Client: The target is a chemotaxis protein from Synechococcales, possibly a single domain of it: MAGIRDQAFMATCGRLATLLNLSASTARQRVDYQASQQGIKDAAGRLEIAEQMLEAAKAKSVQQGRLLDAQLNALENEANFLDED

The starting minibinder is: NEEELEEQIEAWEKRLERALRLTRKARRKGSGSKLDILRSMIEIIRMNLSFYRILLARARREKAAQ

Predicted structure:
């Protein structure tokens, strides 16, 4: 099964590992565990799960950025109250 | 894709600039509690920048290997 999908699977798991701050093998194990829980055994399904997990991790990073934006806004508003006329 | 990653890097860089500006103001006013909060925020921002920069470098290498 060393084909185009195996290369895509490994690349997706590598990106997931980077975003979650995990080793590539740990990220792959998490993807395979999730696939097992859904009864998914084929290469196309495993790749889709890896891609879904990567997109979920990206979404969480975006959420964290939005939270930080709100915190920055609050701090900026506090900093400005003495400077406002 | 590369465009999405570049957009994320830009957004996180803007957050860093805002946090550093607030840090300079908090230092001038001597607000130690705000400095602690800002230090924690900057750590998170720099971690996210590192992750997206690594992802962008990977995407460029994969494209070049085609």
């Amino acid at each position: 099964m060393a084909g185009i999908r195996d290369q895509a699977f490994m690349a997706t798991c590598g990106r997931l590992a980077t975003l979650l701050n995990l080793s590539a093998s740990t990220a792959r194990q998490r993807v395979d565990y999730q696939a097992s829980q859904q009864g998914i055994k084929d290469a196309a399904g495993r790749l889709e799960i890896a891609e879904q997990m990567l997109e979920a991790a990206k979404a969480k990073s975006v959420q964290q950025g939005r939270l930080l934006d709100a915190q920055l806004n609050a701090l900026e508003n506090e900093a400005n109250f003495l400077d406002e006329d | 894709n590369e465009e999405e990653l570049e957009e994320q890097i830009e957004a996180w860089e803007k957050r860093l600039e805002r946090a550093l500006r607030l840090t300079r103001k908090a230092r001038r006013k001597g607000s130690g509690s705000k400095l602690d909060i800002l230090r924690s925020m900057i750590e998170i921002i720099r971690m996210n920048l590192s992750f997206y920069r690594i992802l962008l470098a990977r995407a460029r290498r994969e494209k070049a290997a085609q």

Consultant: All structures and binding outcomes here are computational estimates, and none has been measured.

Client: How does the binder fare with p.Gln8Arg + p.Arg18Ile?

Consultant: It ranks level with the start, which remains the baseline. Both swaps are in the binder's first helix. Ile18 still rests on target Leu72 but gives up arginine's salt bridges to Asp69 and Glu76 and its hydrogen bond to Asn73. Position 8 goes from grazing target Val62 to lying against Lys58. The swaps may offset each other, or both may matter little.

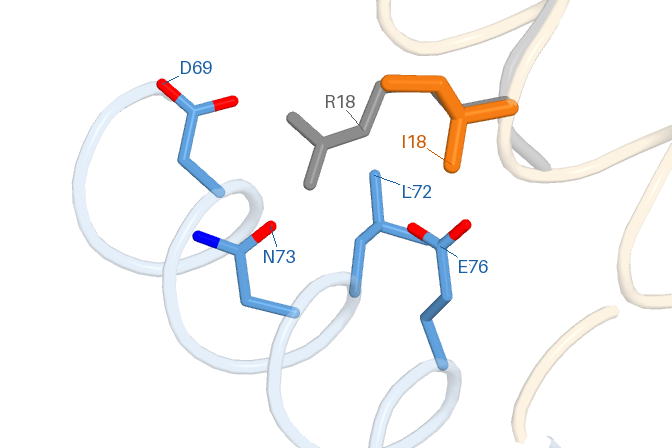
The p.Arg18Ile swap beside target Asp69, Leu72, Asn73 and Glu76, with the old side chain gray, the new one orange and target residues blue. Here and below, any dashes link polar atoms that lie close in one sampled model; the description keeps to bonds found in a majority of the models.

Client: What about p.Arg58Trp, in the second helix?

Consultant: The ranking holds steady, so the swap is dropped. Binder Arg58 hydrogen-bonds to the backbone of target Ala11 and touches Gly14, but sits near the target's positive Arg15. Tryptophan removes that like-charge pairing and lies against target Arg15 and Leu19, perhaps just making up for the lost bond.

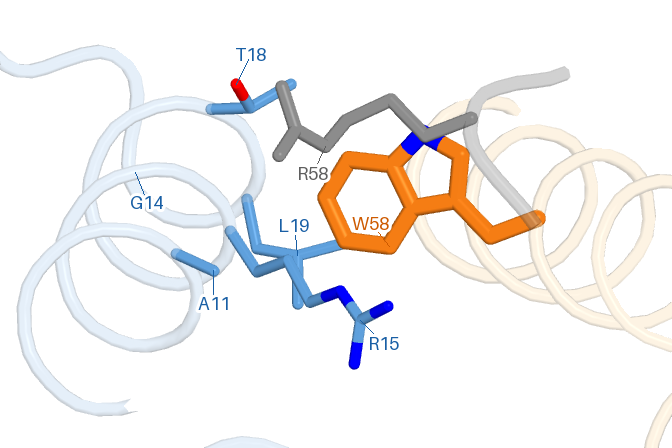
The p.Arg58Trp swap with target Ala11, Gly14, Arg15 and Leu19.

Client: And p.Met41Tyr + p.Arg58Tyr?

Consultant: This candidate ties with the baseline and is set aside. In the second helix, Tyr41 covers the same target residues as methionine: Leu68, Gln71 and Leu72. Binder Tyr58 loses both the positive charge and the backbone bond, and only skims target Arg15 and Thr18.

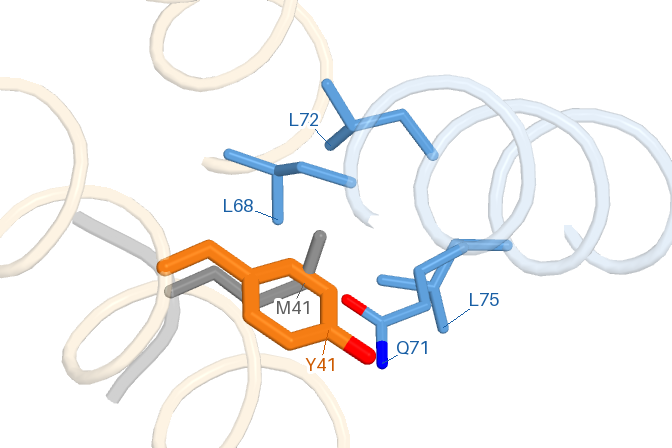
The p.Met41Tyr swap among target Leu68, Gln71, Leu72 and Leu75.

Client: What comes of p.Arg15Leu + p.Ala19Met?

Consultant: There is no predicted gain or loss, and neither is kept. In the first helix, binder Leu15 touches target Asp69 but cannot reproduce arginine's salt bridge to it or the bond to the Gly65 backbone. Binder Met19 reaches target Leu72 more fully than alanine, so added nonpolar contact may compensate.

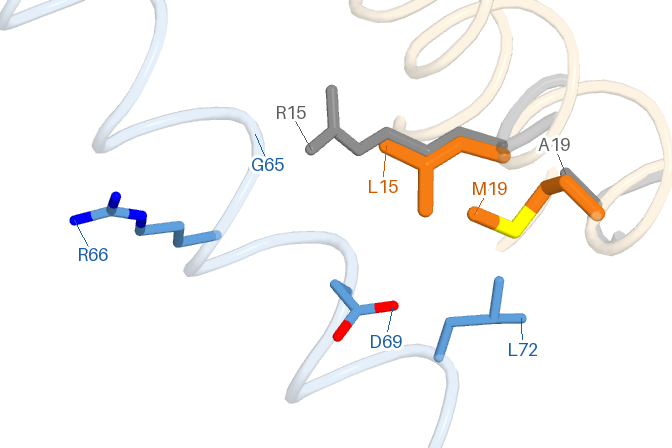
The p.Arg15Leu + p.Ala19Met swaps near target Gly65, Asp69 and Leu72.

Client: How about p.Leu22Tyr?

Consultant: It ranks about the same, and leucine stays. From the first helix, Leu22 nestles against target Leu75 and Glu76, whereas the bulkier tyrosine only brushes Leu75. New contacts elsewhere, including binder Lys29 with target Leu82, may cover the difference.

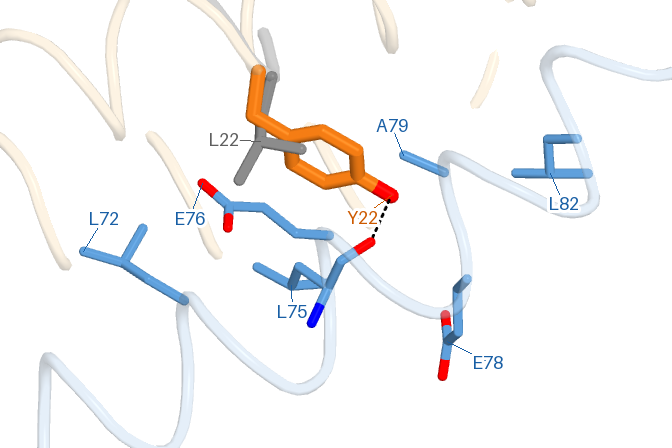
The p.Leu22Tyr swap facing target Leu75, Glu76, Ala79 and Leu82.

Client: What does p.Glu62Asp do?

Consultant: It leaves the ranking essentially unchanged and isn't adopted. Near the end of the second helix, Glu62 forms a salt bridge with target Arg15. The shorter aspartate finds no lasting partner, which suggests that this baseline depends little on that bridge.

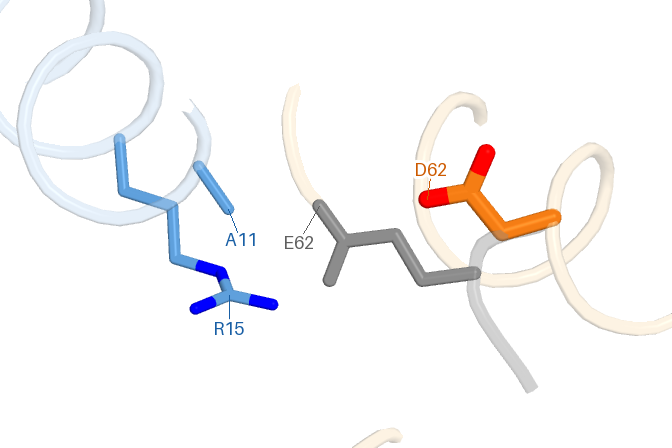
The p.Glu62Asp swap with target Ala11 and Arg15.

Client: And p.Tyr52Asn?

Consultant: This candidate ranks higher and becomes the baseline. Tyr52, in the second helix, leans on target Leu19 and hydrogen-bonds to Ser61, while asparagine makes no consistent target contact in this model. The contacts don't explain the gain, though removing a bulky ring might let neighboring side chains settle better.

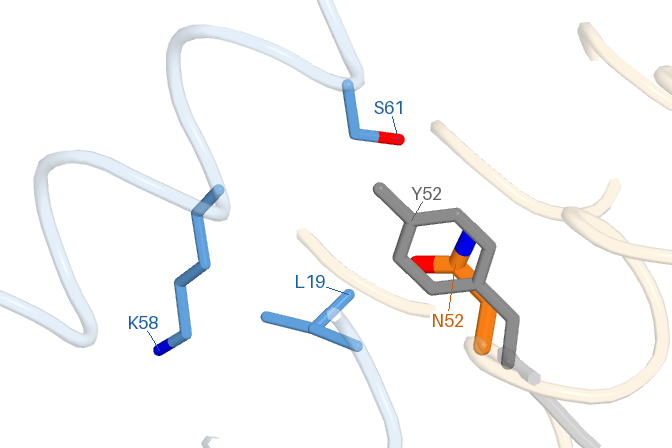
The p.Tyr52Asn swap near target Leu19, Lys58 and Ser61.

Client: Where does p.Ser50Arg + p.Arg58Phe land?

Consultant: It brings a predicted gain, and both second-helix swaps join Asn52 in the baseline. Where serine had no regular partner, Arg50 reaches the backbone of target Thr18 with a hydrogen bond and touches Asn21. Phe58 trades arginine's backbone bond, now to target Gly14, for ring contact with target Arg15, Thr18 and Leu19. Binder Phe51 also shifts from target Asn21 toward Ala57, Lys58 and Ser61. Broader coverage plausibly helps, but neither swap can be credited alone.

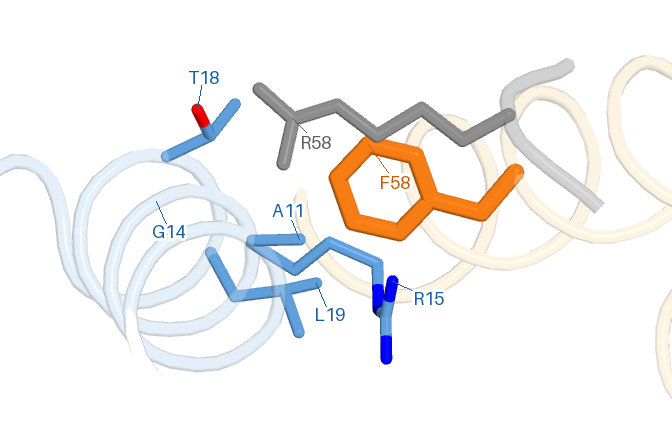
The p.Arg58Phe swap beside target Gly14, Arg15, Thr18 and Leu19.

Client: What happens with p.Trp12Lys?

Consultant: The predicted loss is large, so tryptophan stays. Its ring extends from the first helix onto target Gln64 and Gly65, while lysine holds no stable contact. Glycine has no side chain and leaves a shallow space on the target helix, which a broad ring probably fills much better than a flexible, charged chain. The hydrogen bond from binder Asn48 to target Ser61 also disappears, as does the salt bridge from binder Arg18 to target Asp69.

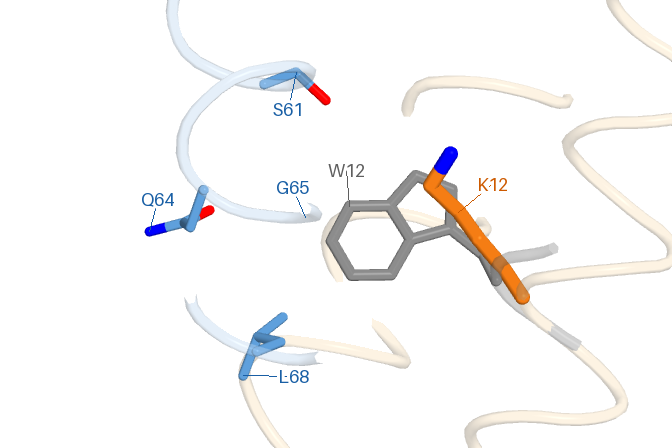
The p.Trp12Lys swap with target Ser61, Gln64, Gly65 and Leu68.

Client: How does p.Lys29Tyr compare?

Consultant: It comes out even, leaving the baseline as it is. This first-helix position exchanges a salt bridge with target Asp83 for ring contact with Leu82, and the two appear to be of similar value.

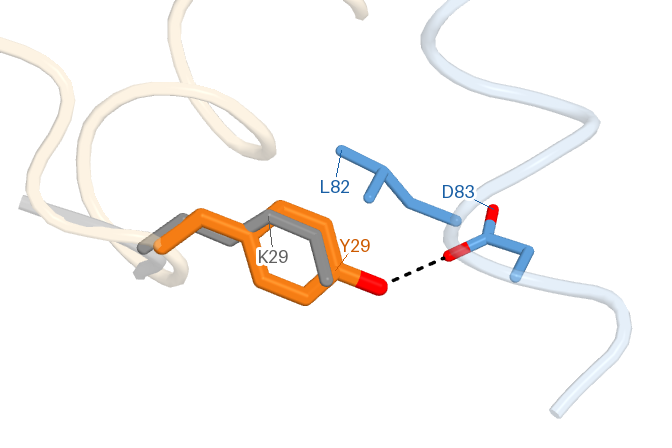
The p.Lys29Tyr swap next to target Leu82 and Asp83.

Client: And p.Leu22Arg + p.Arg50His?

Consultant: That pair ranks lower and is discarded. Binder Arg22 only grazes target Leu75, Glu76 and Ala79, where leucine sat snugly against the first two. The shorter His50 loses the bond to the target's Thr18 backbone and the contact with Asn21. Both sites loosen, so either swap or both could be responsible.

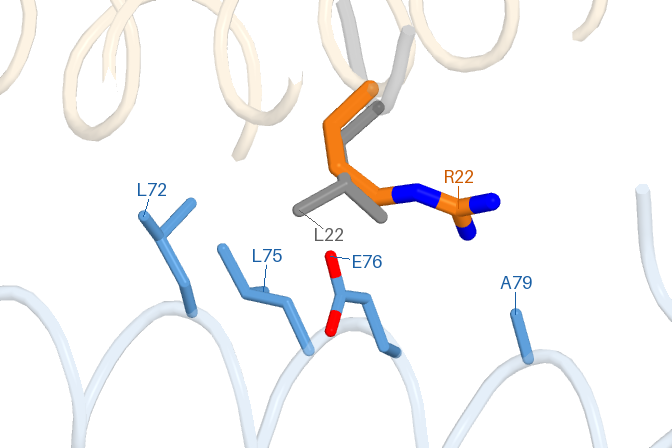
The p.Leu22Arg swap facing target Leu75, Glu76 and Ala79.

Client: What about p.Arg15Glu in the binder?

Consultant: The result is a predicted loss, and arginine is retained. Binder Arg15 forms a salt bridge with target Asp69 and lies along Gly65 and Leu72. Glutamate touches target Leu68 and Leu72 but puts a negative charge beside Asp69. Leucine was tolerated here, albeit together with Met19, so repulsion may matter more than the missing bridge.

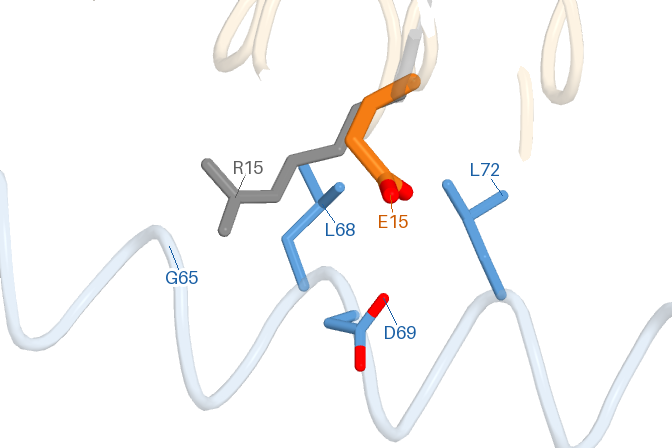
The p.Arg15Glu swap among target Gly65, Leu68, Asp69 and Leu72.

Client: How does p.Met41Tyr do on its own?

Consultant: It ranks neither higher nor lower, so methionine remains. In this baseline Met41 meets target Gln71, Leu72 and Leu75, while tyrosine meets Leu68, Gln71 and Leu72. This leucine-rich patch seems to accept either large, mostly nonpolar side chain.

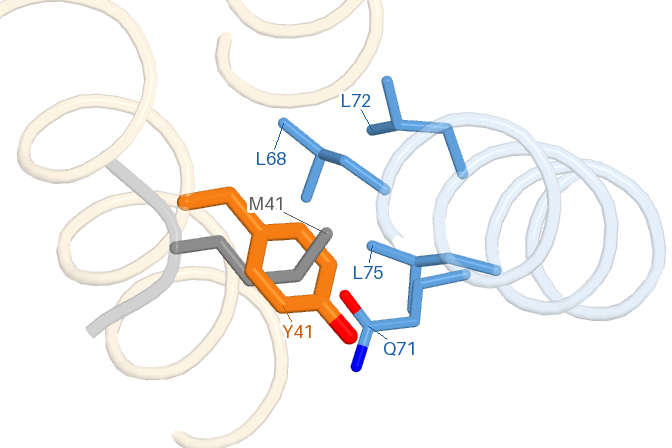
The p.Met41Tyr swap with target Leu68, Gln71, Leu72 and Leu75.

Client: What is the effect of p.Lys25Ile?

Consultant: The ranking hardly moves, and the swap isn't kept. Isoleucine replaces this first-helix lysine's salt bridge to target Asp83 with nonpolar contact on Ala79. Binder Arg21 also gains a bridge to target Glu76, which may help balance the exchange.

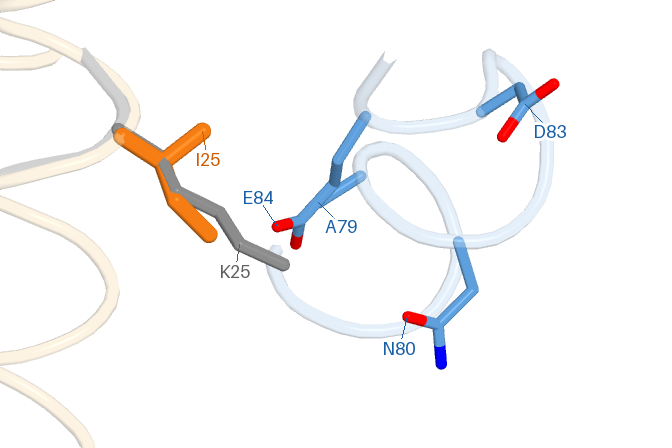
The p.Lys25Ile swap near target Ala79, Asn80 and Asp83.

Client: And p.Glu62Asp on the present baseline?

Consultant: Here it ranks higher and is carried forward. Glu62 has no persistent target contact in this baseline, whereas Asp62 forms a salt bridge with target Arg15, the reverse of the earlier pattern. The intervening swaps, including Phe58 one helical turn away, may have changed the geometry to suit the shorter acid.

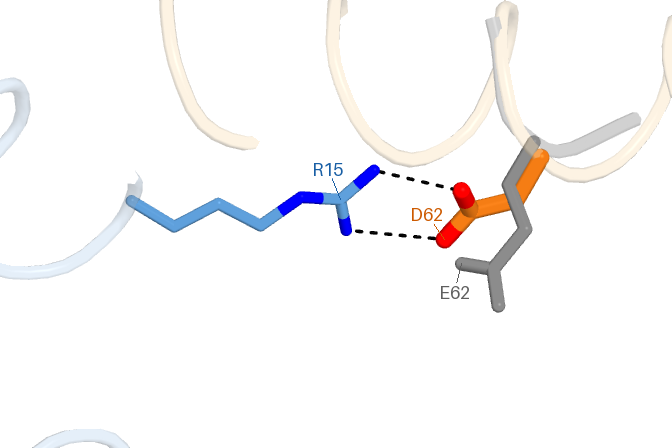
The p.Glu62Asp swap beside target Arg15.

Client: How does p.Lys29Arg turn out?

Consultant: It is on a par with the baseline, which keeps lysine. Binder Lys29 now scarcely reaches target Asp83, while arginine forms a salt bridge with it and touches Leu82. The contacts don't explain why this yields no predicted gain.

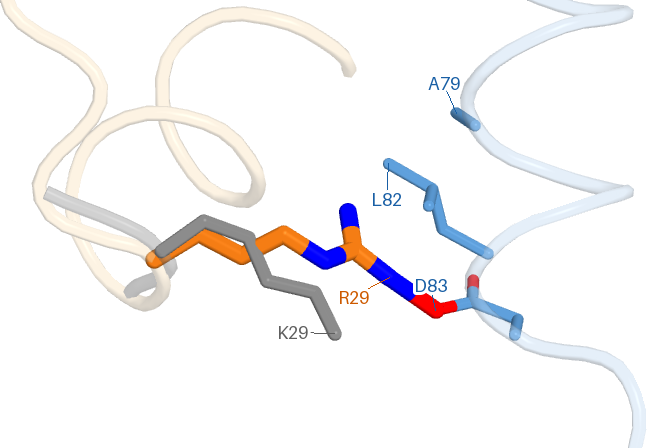
The p.Lys29Arg swap with target Ala79, Leu82 and Asp83.

Client: Which design is best overall?

Consultant: The candidate carrying p.Ser50Arg + p.Tyr52Asn + p.Arg58Phe + p.Glu62Asp, which ranks far higher than the start and has a confidently predicted interface. Its sequence is: NEEELEEQIEAWEKRLERALRLTRKARRKGSGSKLDILRSMIEIIRMNLRFNRILLAFARRDKAAQ

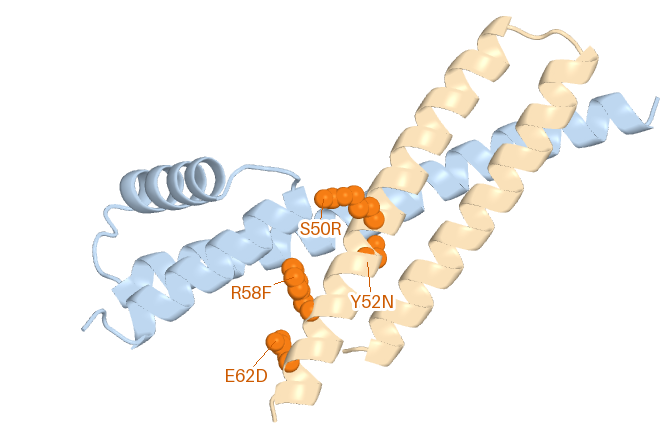
The final complex, with the target pale blue, the binder pale orange and the side chains that differ from the start as orange spheres.

Client: What does this target want from a binder?

Consultant: On the binder's first helix, the predictions favor a broad ring, Trp12, over target Gln64 and Gly65, and a positive residue rather than an acid at position 15, opposite target Asp69. Binder Arg18, Lys25 and Lys34 continue the charge pairing along target Asp69, Glu76, Glu78 and Asp83, although candidates with isoleucine at 18 or 25 hold their rank. The binder's nonpolar Leu22, Leu38, Met41, Ile44 and Ile45 cover target Leu68, Leu72 and Leu75, with tyrosine also tolerated at 41.

Further along the second helix, the models favor asparagine over tyrosine at 52. In the final complex it joins binder Asn48 in hydrogen bonding to target Ser61. Binder Phe51, Ile54, Leu55 and Phe58 give target Leu19 a nonpolar surround. Arg50, reaching the target's Thr18 backbone, is favored jointly with Phe58, and in that setting so is Asp62 opposite target Arg15.

The predictions argue most strongly against lysine at binder position 12, and also against glutamate at 15 and the combination of Arg22 with His50. Extra contacts from position 29 bring no predicted gain.